Student: The target is an actinomycete bifunctional hydroxymethylpyrimidine kinase/phosphomethylpyrimidine kinase, possibly just one domain of it. How does a 66-residue minibinder cover its greasy strands and helices while satisfying the charges and backbone groups among them?

Target: MSSSAPAIPNVLSIASTDPTGGAGIQADLKSFSAFGAYGMCVVTALVAQNTQGVREIHAPPVSFLRAQLDAVSDDVRVDAVKTGMLGTASIIETITSWWEGTYPEGERPALVVDPVMIATSGDRLLEKDAERALITFLNHADLITPTPRSSHCW

Starting binder: MIRAEIIKSREEMLEEVKALLKEQGRSDEEVKRIYRALKRESDSAIQAVLALLVALFRKRRKEKKR

The two are predicted to dock like this:
Amino acid sequence: MSSSAPAIPNVLSIASTDPTGGAGIQADLKSFSAFGAYGMCVVTALVAQNTQGVREIHAPPVSFLRAQLDAVSDDVRVDAVKTGMLGTASIIETITSWWEGTYPEGERPALVVDPVMIATSGDRLLEKDAERALITFLNHADLITPTPRSSHCW
Amino acid sequence: MIRAEIIKSREEMLEEVKALLKEQGRSDEEVKRIYRALKRESDSAIQAVLALLVALFRKRRKEKKR
């Protein structure tokens, strides 16, 4: 390139999976690559889903979620974090604890949060106790985006 | 207190992408191409692109202040 190139951003998606590739960390990695970012992901839950709905969810313990987060932040400077559906208070609190412990103010990644509540076509996934945890986490966000599934909680 | 910018619709997300791309100095033609591509994508994909663009915007502002 003839002009000085900006550094390639390292961007982390914290979200669940979509094996059909249209959402979740799969779609996020595709988007990061298409737009010239170095994409990374941390998986909150394995979700057997397609465009018609969710069939099964397998969420590992939050200690494994924390292990993934630490594995990334111990090795790679994270320039931005995008979060999708977070599910439970324990997941949100784990991410918040990792964020606050890893990044002092002034050196933190950009943070874009989708405060999605997935339950309008089924059970609510973001419990009421999770709502309080989410509000605390949102204080760290640079952007909060609309819920793609028309959540009734926001 | 939540101090983040709150984006209320898919259309507002797309407008924010355009604004951030223009701030990077991208040509009108590149902005139009990216905008058209994103209109066909999910809200999640647009959110992912917003995250990387916010990171680039913050880096550019820091360089201007040095």
């Amino acid at each position: 390139m003839s002009s000085s190139a900006p550094a390639i951003p390292n961007v982390l998606s914290i979200a669940s999976t979509d094996p059909t590739g249209g959402a979740g960390i799969q779609a996020d990695l595709k988007s990061f690559s298409a737009f010239g970012a170095y994409g990374m992901c941390v998986v909150t839950a394995l979700v057997a889903q397609n465009t018609q709905g969710v069939r099964e969810i397998h969420a590992p313990p939050v200690s494994f979620l924390r292990a993934q987060l630490d594995a990334v932040s111990d090795d790679v400077r994270v320039d931005a974090v995008k979060t999708g559906m977070l599910g439970t208070a324990s997941i949100i609190e784990t991410i918040t604890s990792w964020w606050e412990g890893t990044y002092p103010e002034g050196e933190r990644p950009a943070l874009v949060v989708d405060p999605v509540m997935i339950a309008t076509s089924g059970d609510r996934l973001l419990e009421k106790d999770a709502e309080r945890a989410l509000i605390t986490f949102l204080n760290h966000a640079d952007l909060i985006t609309p819920t793609p599934r028309s959540s009734h909680c926001w | 207190m939540i101090r983040a910018e709150i984006i209320k619709s898919r259309e507002e997300m797309l407008e924010e992408v355009k604004a951030l791309l223009k701030e990077q100095g991208r040509s009108d033609e590149e902005v139009k191409r990216i905008y058209r591509a994103l209109k066909r994508e999910s809200d999640s994909a647009i959110q992912a692109v917003l995250a990387l663009l916010v990171a680039l915007f913050r880096k550019r502002r820091k360089e201007k202040k040095r």

Tutor: It lays an N-terminal strand along the target's Asp142 to Ile144 and sets its third helix across the neighboring surface. All structures and binding outcomes here are computed, not measured. Each variant is compared with the template, the best design so far.

Student: The binder's Leu56, in the third helix, rests on the target's Pro9. What does Leu56→Phe do?

Tutor: Computed binding goes down, so leucine stays. Phenylalanine finds no lasting contact, and the binder's Leu52 meets Pro9 instead. The ring may be the wrong shape for this spot.

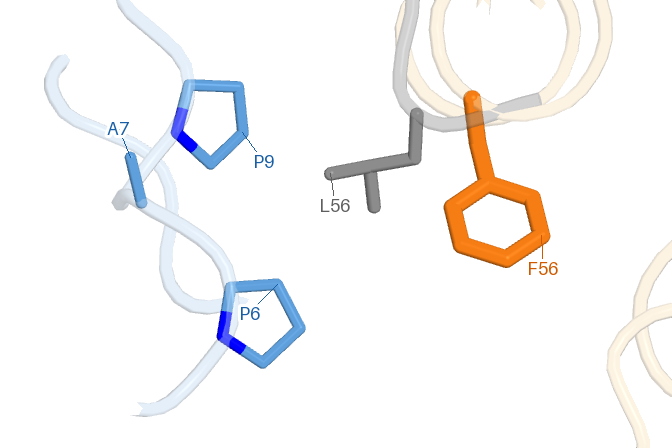
Leu56→Phe near the target's Pro6, Ala7 and Pro9, with the old side chain gray, the new one orange and target residues blue. Dashes in these pictures mark polar contacts in a single prediction; some don't hold up in repeat predictions, and the text doesn't count them.

Student: Next door, Ala55 lies against the target's Asp79. What about Ala55→Arg?

Tutor: It is predicted to weaken binding greatly and is dropped. No reliable pose emerges, so any explanation is tentative, but the long side chain may not fit, despite the nearby acid.

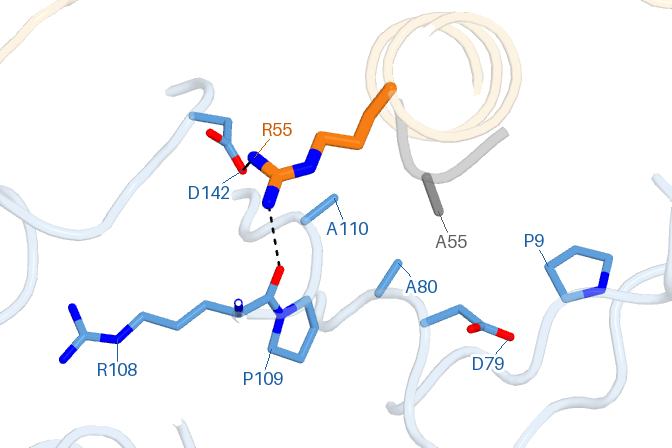
Ala55→Arg with the target's Pro9, Asp79 and Ala110.

Student: Back to Leu56 and its contact with the target's Pro9: how does Leu56→Lys fare?

Tutor: Computed binding falls, and the template stands. Lysine still touches Pro9, while the binder's Gln47 loses the target's Lys82. A charged chain may cover proline less well than leucine does.

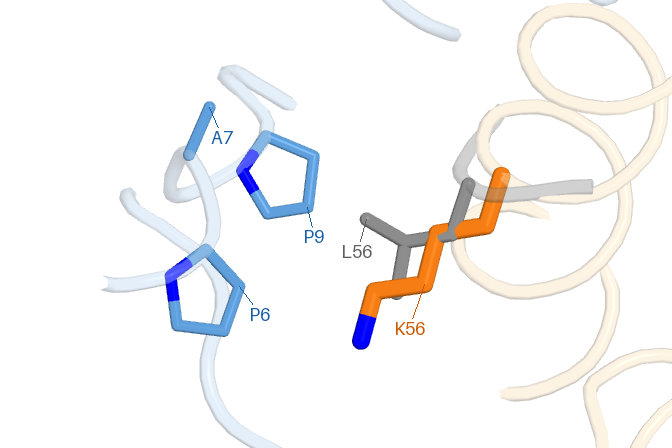
Leu56→Lys beside the target's Pro6, Ala7 and Pro9.

Student: Consider Ser42→Tyr/Gln47→Arg/Val49→Ile. The loop residue Ser42 grazes the target's Gly22. In the third helix, Val49 meets its Phe35, and Gln47 sits among its Lys82, Val112 and Asp114, hydrogen bonding to Thr145 and the Thr83 backbone.

Tutor: The trio is predicted to weaken binding and is set aside. The pose is uncertain. Arginine could disrupt glutamine's hydrogen bonds and repel Lys82, but no single change can be blamed.

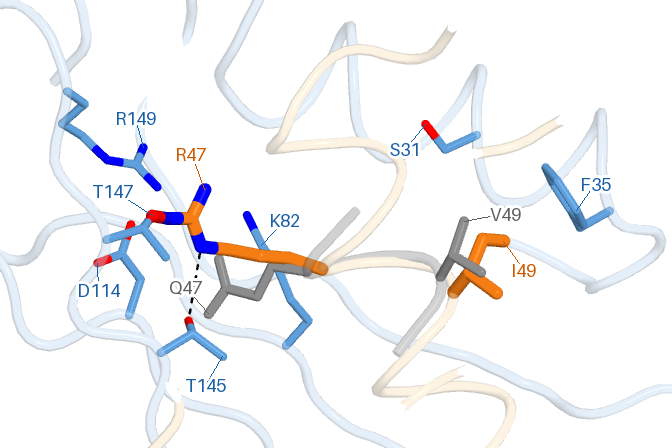
Gln47→Arg and Val49→Ile with the target's Phe35, Lys82, Asp114 and Thr145.

Student: And Met1→Asn/Val49→Met/Arg58→Val? Met1 brushes the target's Asn139, and Val49 touches its Phe35. Arg58, in the third helix, lies on its Ala110, forms a salt bridge with Asp142 and bonds to the Arg108 and Pro109 backbone.

Tutor: Computed binding goes down, and none is kept. The binder shifts, with Met49 spreading over the target's Ser31, Phe32 and Phe35, while Asn1 and Val58 hold nothing steadily. Losing arginine's polar network is a plausible cause, though not an isolated one.

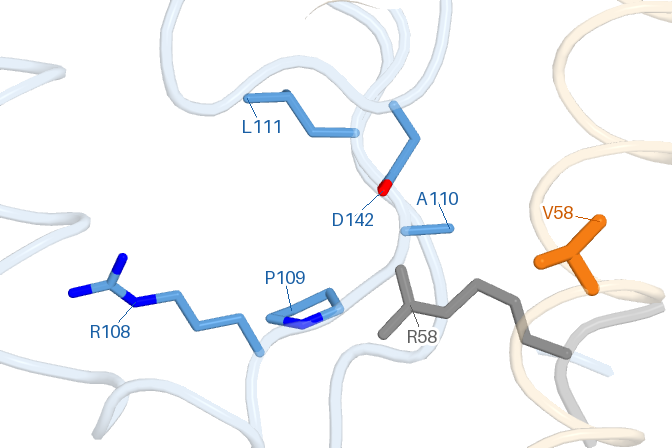
Arg58→Val near the target's Arg108, Pro109, Ala110 and Asp142.

Student: Lys59, further along that helix, pairs with the target's Asp79, close to its positive Arg77. What happens with Lys59→Arg?

Tutor: Computed binding goes up, and this becomes the template. Arginine keeps both charge interactions and adds a hydrogen bond to the backbone of the target's Ala7. Its broad guanidinium group probably lets it serve two partners.

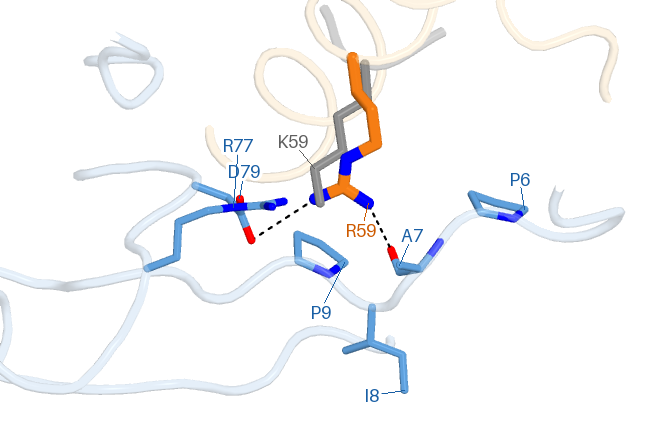
Lys59→Arg with the target's Ala7, Arg77 and Asp79.

Student: In the binder's N-terminal strand, Ile6 leans on the target's Ile144. How about Ile6→Asn?

Tutor: That is predicted to weaken binding sharply, so isoleucine remains. Asn6 bonds to the backbone of the target's Ala141 and Ile144, but the binder's Glu5 loses its backbone pairing with Asp142. The strand seems to slip out of register without its hydrophobic side chain.

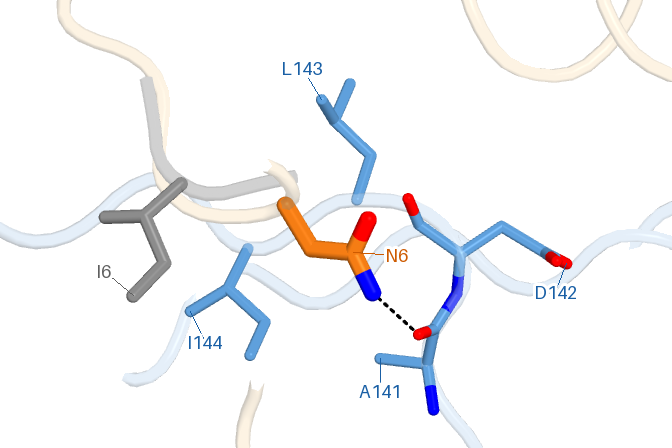
Ile6→Asn along the target's Ala141 to Ile144.

Student: Take Glu5→Leu/Ser44→Trp/Ala55→Val. Glu5 pairs with the target's strand and touches its Leu143. Ser44, early in the third helix, hydrogen bonds to its Asp28 and Lys82, and Ala55 meets its Asp79.

Tutor: Computed binding drops steeply, and the template is unchanged. Leu5 preserves the pairing, and Val55 adds the target's Ala80. Trp44 gives up both hydrogen bonds to lie against its Ala23, Pro148 and Cys153. That trade may be costly, although the three effects cannot be separated.

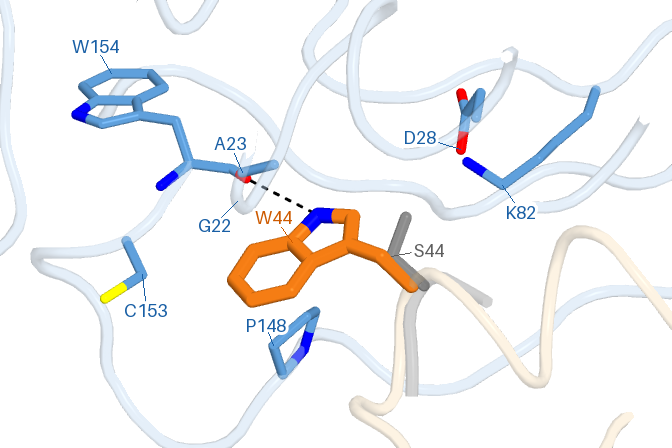
Ser44→Trp among the target's Ala23, Asp28, Lys82, Pro148 and Cys153.

Student: Leu50, midway along the third helix, presses on the target's Leu143. What does Leu50→Ile give?

Tutor: A large fall in computed binding, so leucine is retained. Isoleucine only skims the target's Val112 and Leu143, and the binder's Val54 loses Leu143 too. Branching nearer the backbone probably spoils the fit.

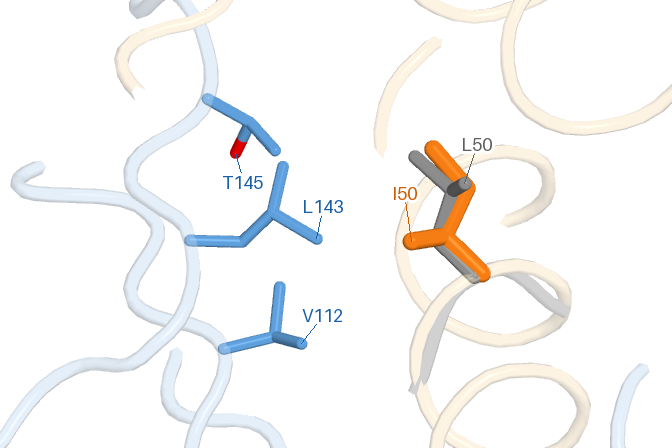
Leu50→Ile near the target's Val112, Leu143 and Thr145.

Student: In the second helix, Leu38 covers the target's Phe35. What about Leu38→Pro?

Tutor: It is predicted to weaken binding severely and is discarded. There is no trustworthy pose, but proline lacks a backbone NH and could break the helix as well as uncover Phe35.

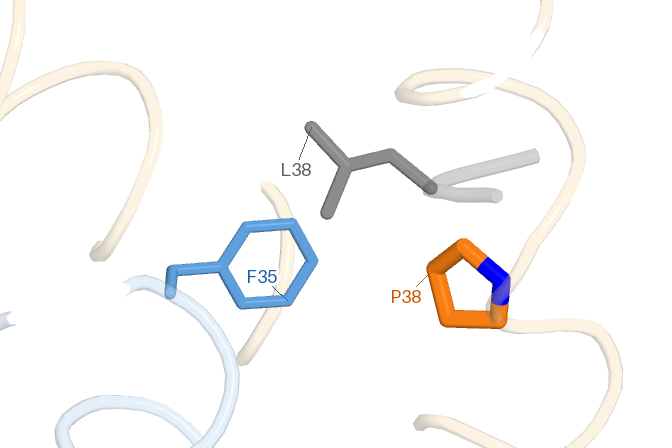
Leu38→Pro near the target's Phe35, with the variant overlaid on the earlier design's pose.

Student: Val49 also touches the target's Phe35. How does Val49→Ile do alone?

Tutor: Computed binding is essentially unchanged, and valine stays. Isoleucine keeps Phe35 and adds the target's Ser31, apparently to little benefit. This suggests it was not the main trouble in the earlier trio with Tyr42 and Arg47.

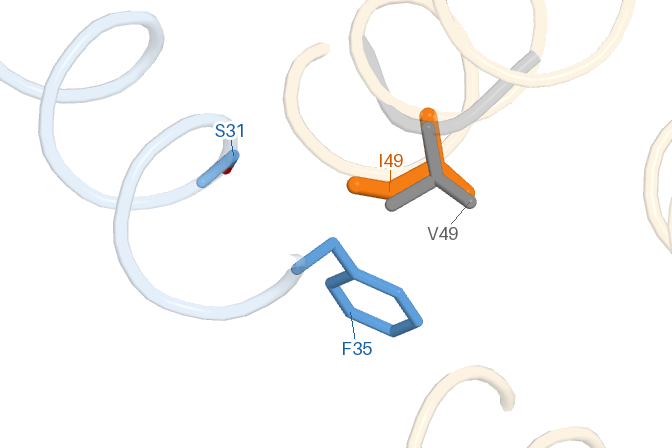
Val49→Ile beside the target's Ser31 and Phe35.

Student: One turn on, Leu52 contacts the target's Phe35 and Ala37. And Leu52→Val?

Tutor: This is predicted to strengthen binding, so Val52 joins Arg59 in the template. Valine keeps both contacts and gains the target's Phe32, while the binder's Ala51 reaches its Lys82. A shorter side chain may let the helix settle more snugly.

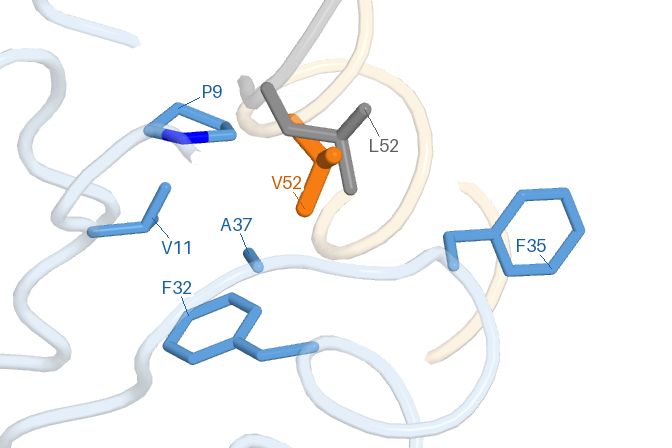
Leu52→Val among the target's Val11, Phe32, Phe35 and Ala37.

Student: What of Arg3→Lys/Ile6→Thr/Ala48→Arg? Arg3 scarcely reaches the target's Asp142, Ile6 lies on its Ile144, and Ala48, in the third helix, faces its Phe32.

Tutor: Computed binding goes far down, and all three are rejected. Lys3 has no stable partner, and with Thr6 the strand slips much as it did with asparagine. Arg48 forms a salt bridge with the target's Asp28 but sits near its positive Lys82. Either the slip or that repulsion could contribute.

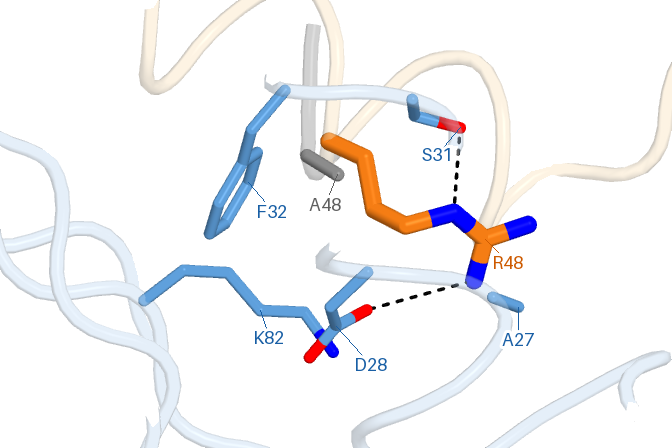
Ala48→Arg with the target's Asp28, Ser31, Phe32 and Lys82.

Student: Now Met1→Ser/Ala4→Glu/Glu5→Ile. Met1 grazes the target's Asn139, Ala4 nestles against its Ala141, Asp142 and Ile144, and Glu5 makes backbone bonds to the latter two.

Tutor: Together they are predicted to weaken binding, so the template holds. Ser1 and Glu4 make no lasting contact, and Ile5 keeps the bond to Ile144 but not to Asp142. Glutamate beside that aspartate may help pry the strand's end loose.

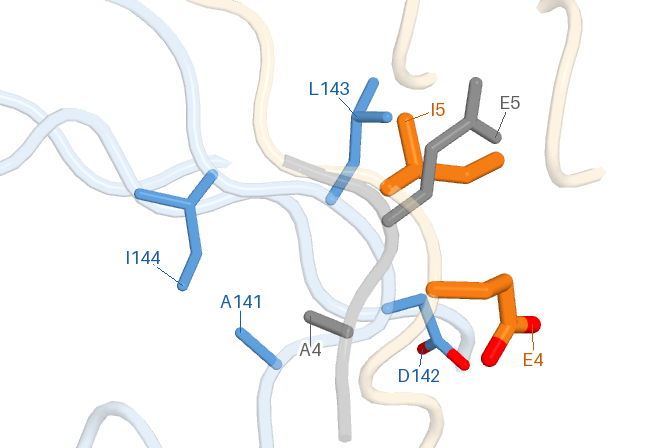
Ala4→Glu and Glu5→Ile along the target's Ala141 to Ile144.

Student: And Ala4→Leu/Ile34→Glu/Arg58→Gln? Ala4 sits on the target's strand, Ile34 in the second helix touches its Phe35, and Arg58 ties its Asp142 to the Arg108 and Pro109 backbone.

Tutor: Computed binding declines heavily, and nothing carries forward. Leu4 still touches the target's Ala141 and Ile144, while Glu34 puts a charge against Phe35. Gln58 hydrogen bonds to Asp142 but loses the salt bridge and backbone bonds. Any of these might share the blame.

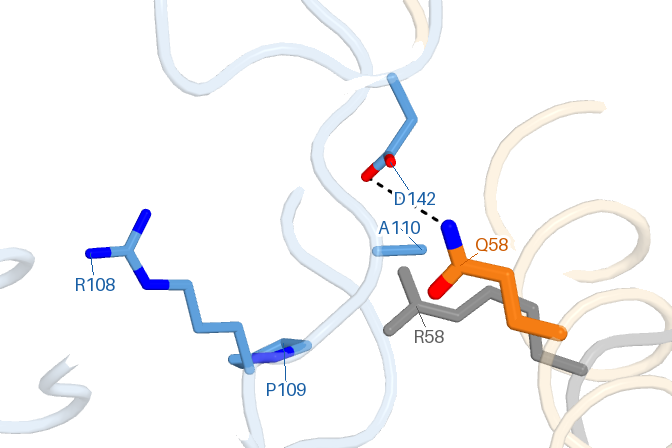
Arg58→Gln near the target's Arg108, Pro109, Ala110 and Asp142.

Student: How about Glu16→Tyr/Ala55→His/Arg66→Gln? Glu16, in the first helix, and the terminal Arg66 have no regular target contact, while Ala55 touches the target's Asp79.

Tutor: Computed binding rises, and all three enter the template. Tyr16 reaches the target's Leu143. His55 lies against its Pro9 and Asp79 and bonds to the Asp79 backbone, although the binder's Leu56 loses Pro9. Gln66 stays free. Both rings plausibly help, but neither is tested alone.

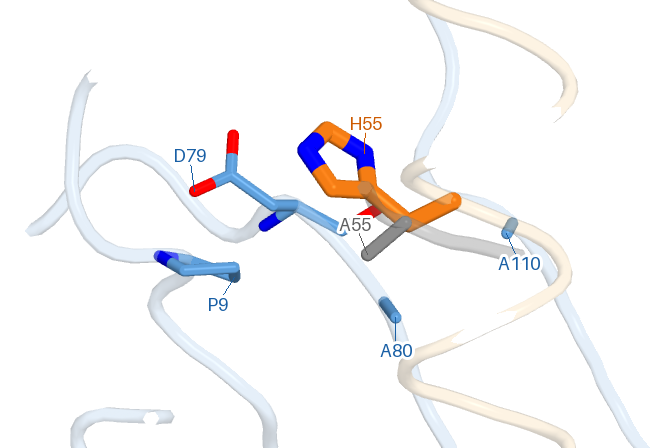
Ala55→His with the target's Pro9, Asp79, Ala80 and Ala110.

Student: Which design comes out best?

Tutor: The one carrying Glu16→Tyr/Leu52→Val/Ala55→His/Lys59→Arg/Arg66→Gln. Its computed binding is far above that of the start, and its interface is confidently predicted.

Final binder: MIRAEIIKSREEMLEYVKALLKEQGRSDEEVKRIYRALKRESDSAIQAVLAVLVHLFRRRRKEKKQ

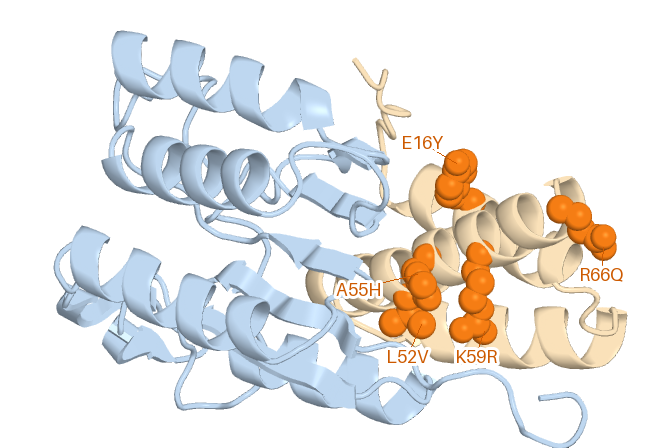
The final complex, with the target pale blue, the binder pale orange and side chains that differ from the start as orange spheres.

Student: So what does this target want from a binder?

Tutor: The predictions favor a strand at binder positions 4 to 7 paired with the target's Asp142 to Ile144, with hydrophobic Ile6 apparently holding the register. They favor closely fitted nonpolar side chains: Leu50 on the target's Leu143, compact Val52 by its Ala37, and Leu38 and valine or isoleucine at 49 on its Phe35. Around these, Arg59 reaches the target's backbone.

With less certainty, since these positions are judged from combined changes, the predictions favor small Ala4 and Ala48, hydrogen bonding from Ser44 and Gln47, Arg58 against the target's Asp142, and Tyr16 together with His55. They argue against polar residues at 6, isoleucine at 50, proline at 38, arginine at 55, and phenylalanine or lysine at 56. A new contact seems worth little if it displaces the strand or loosens the packing already there.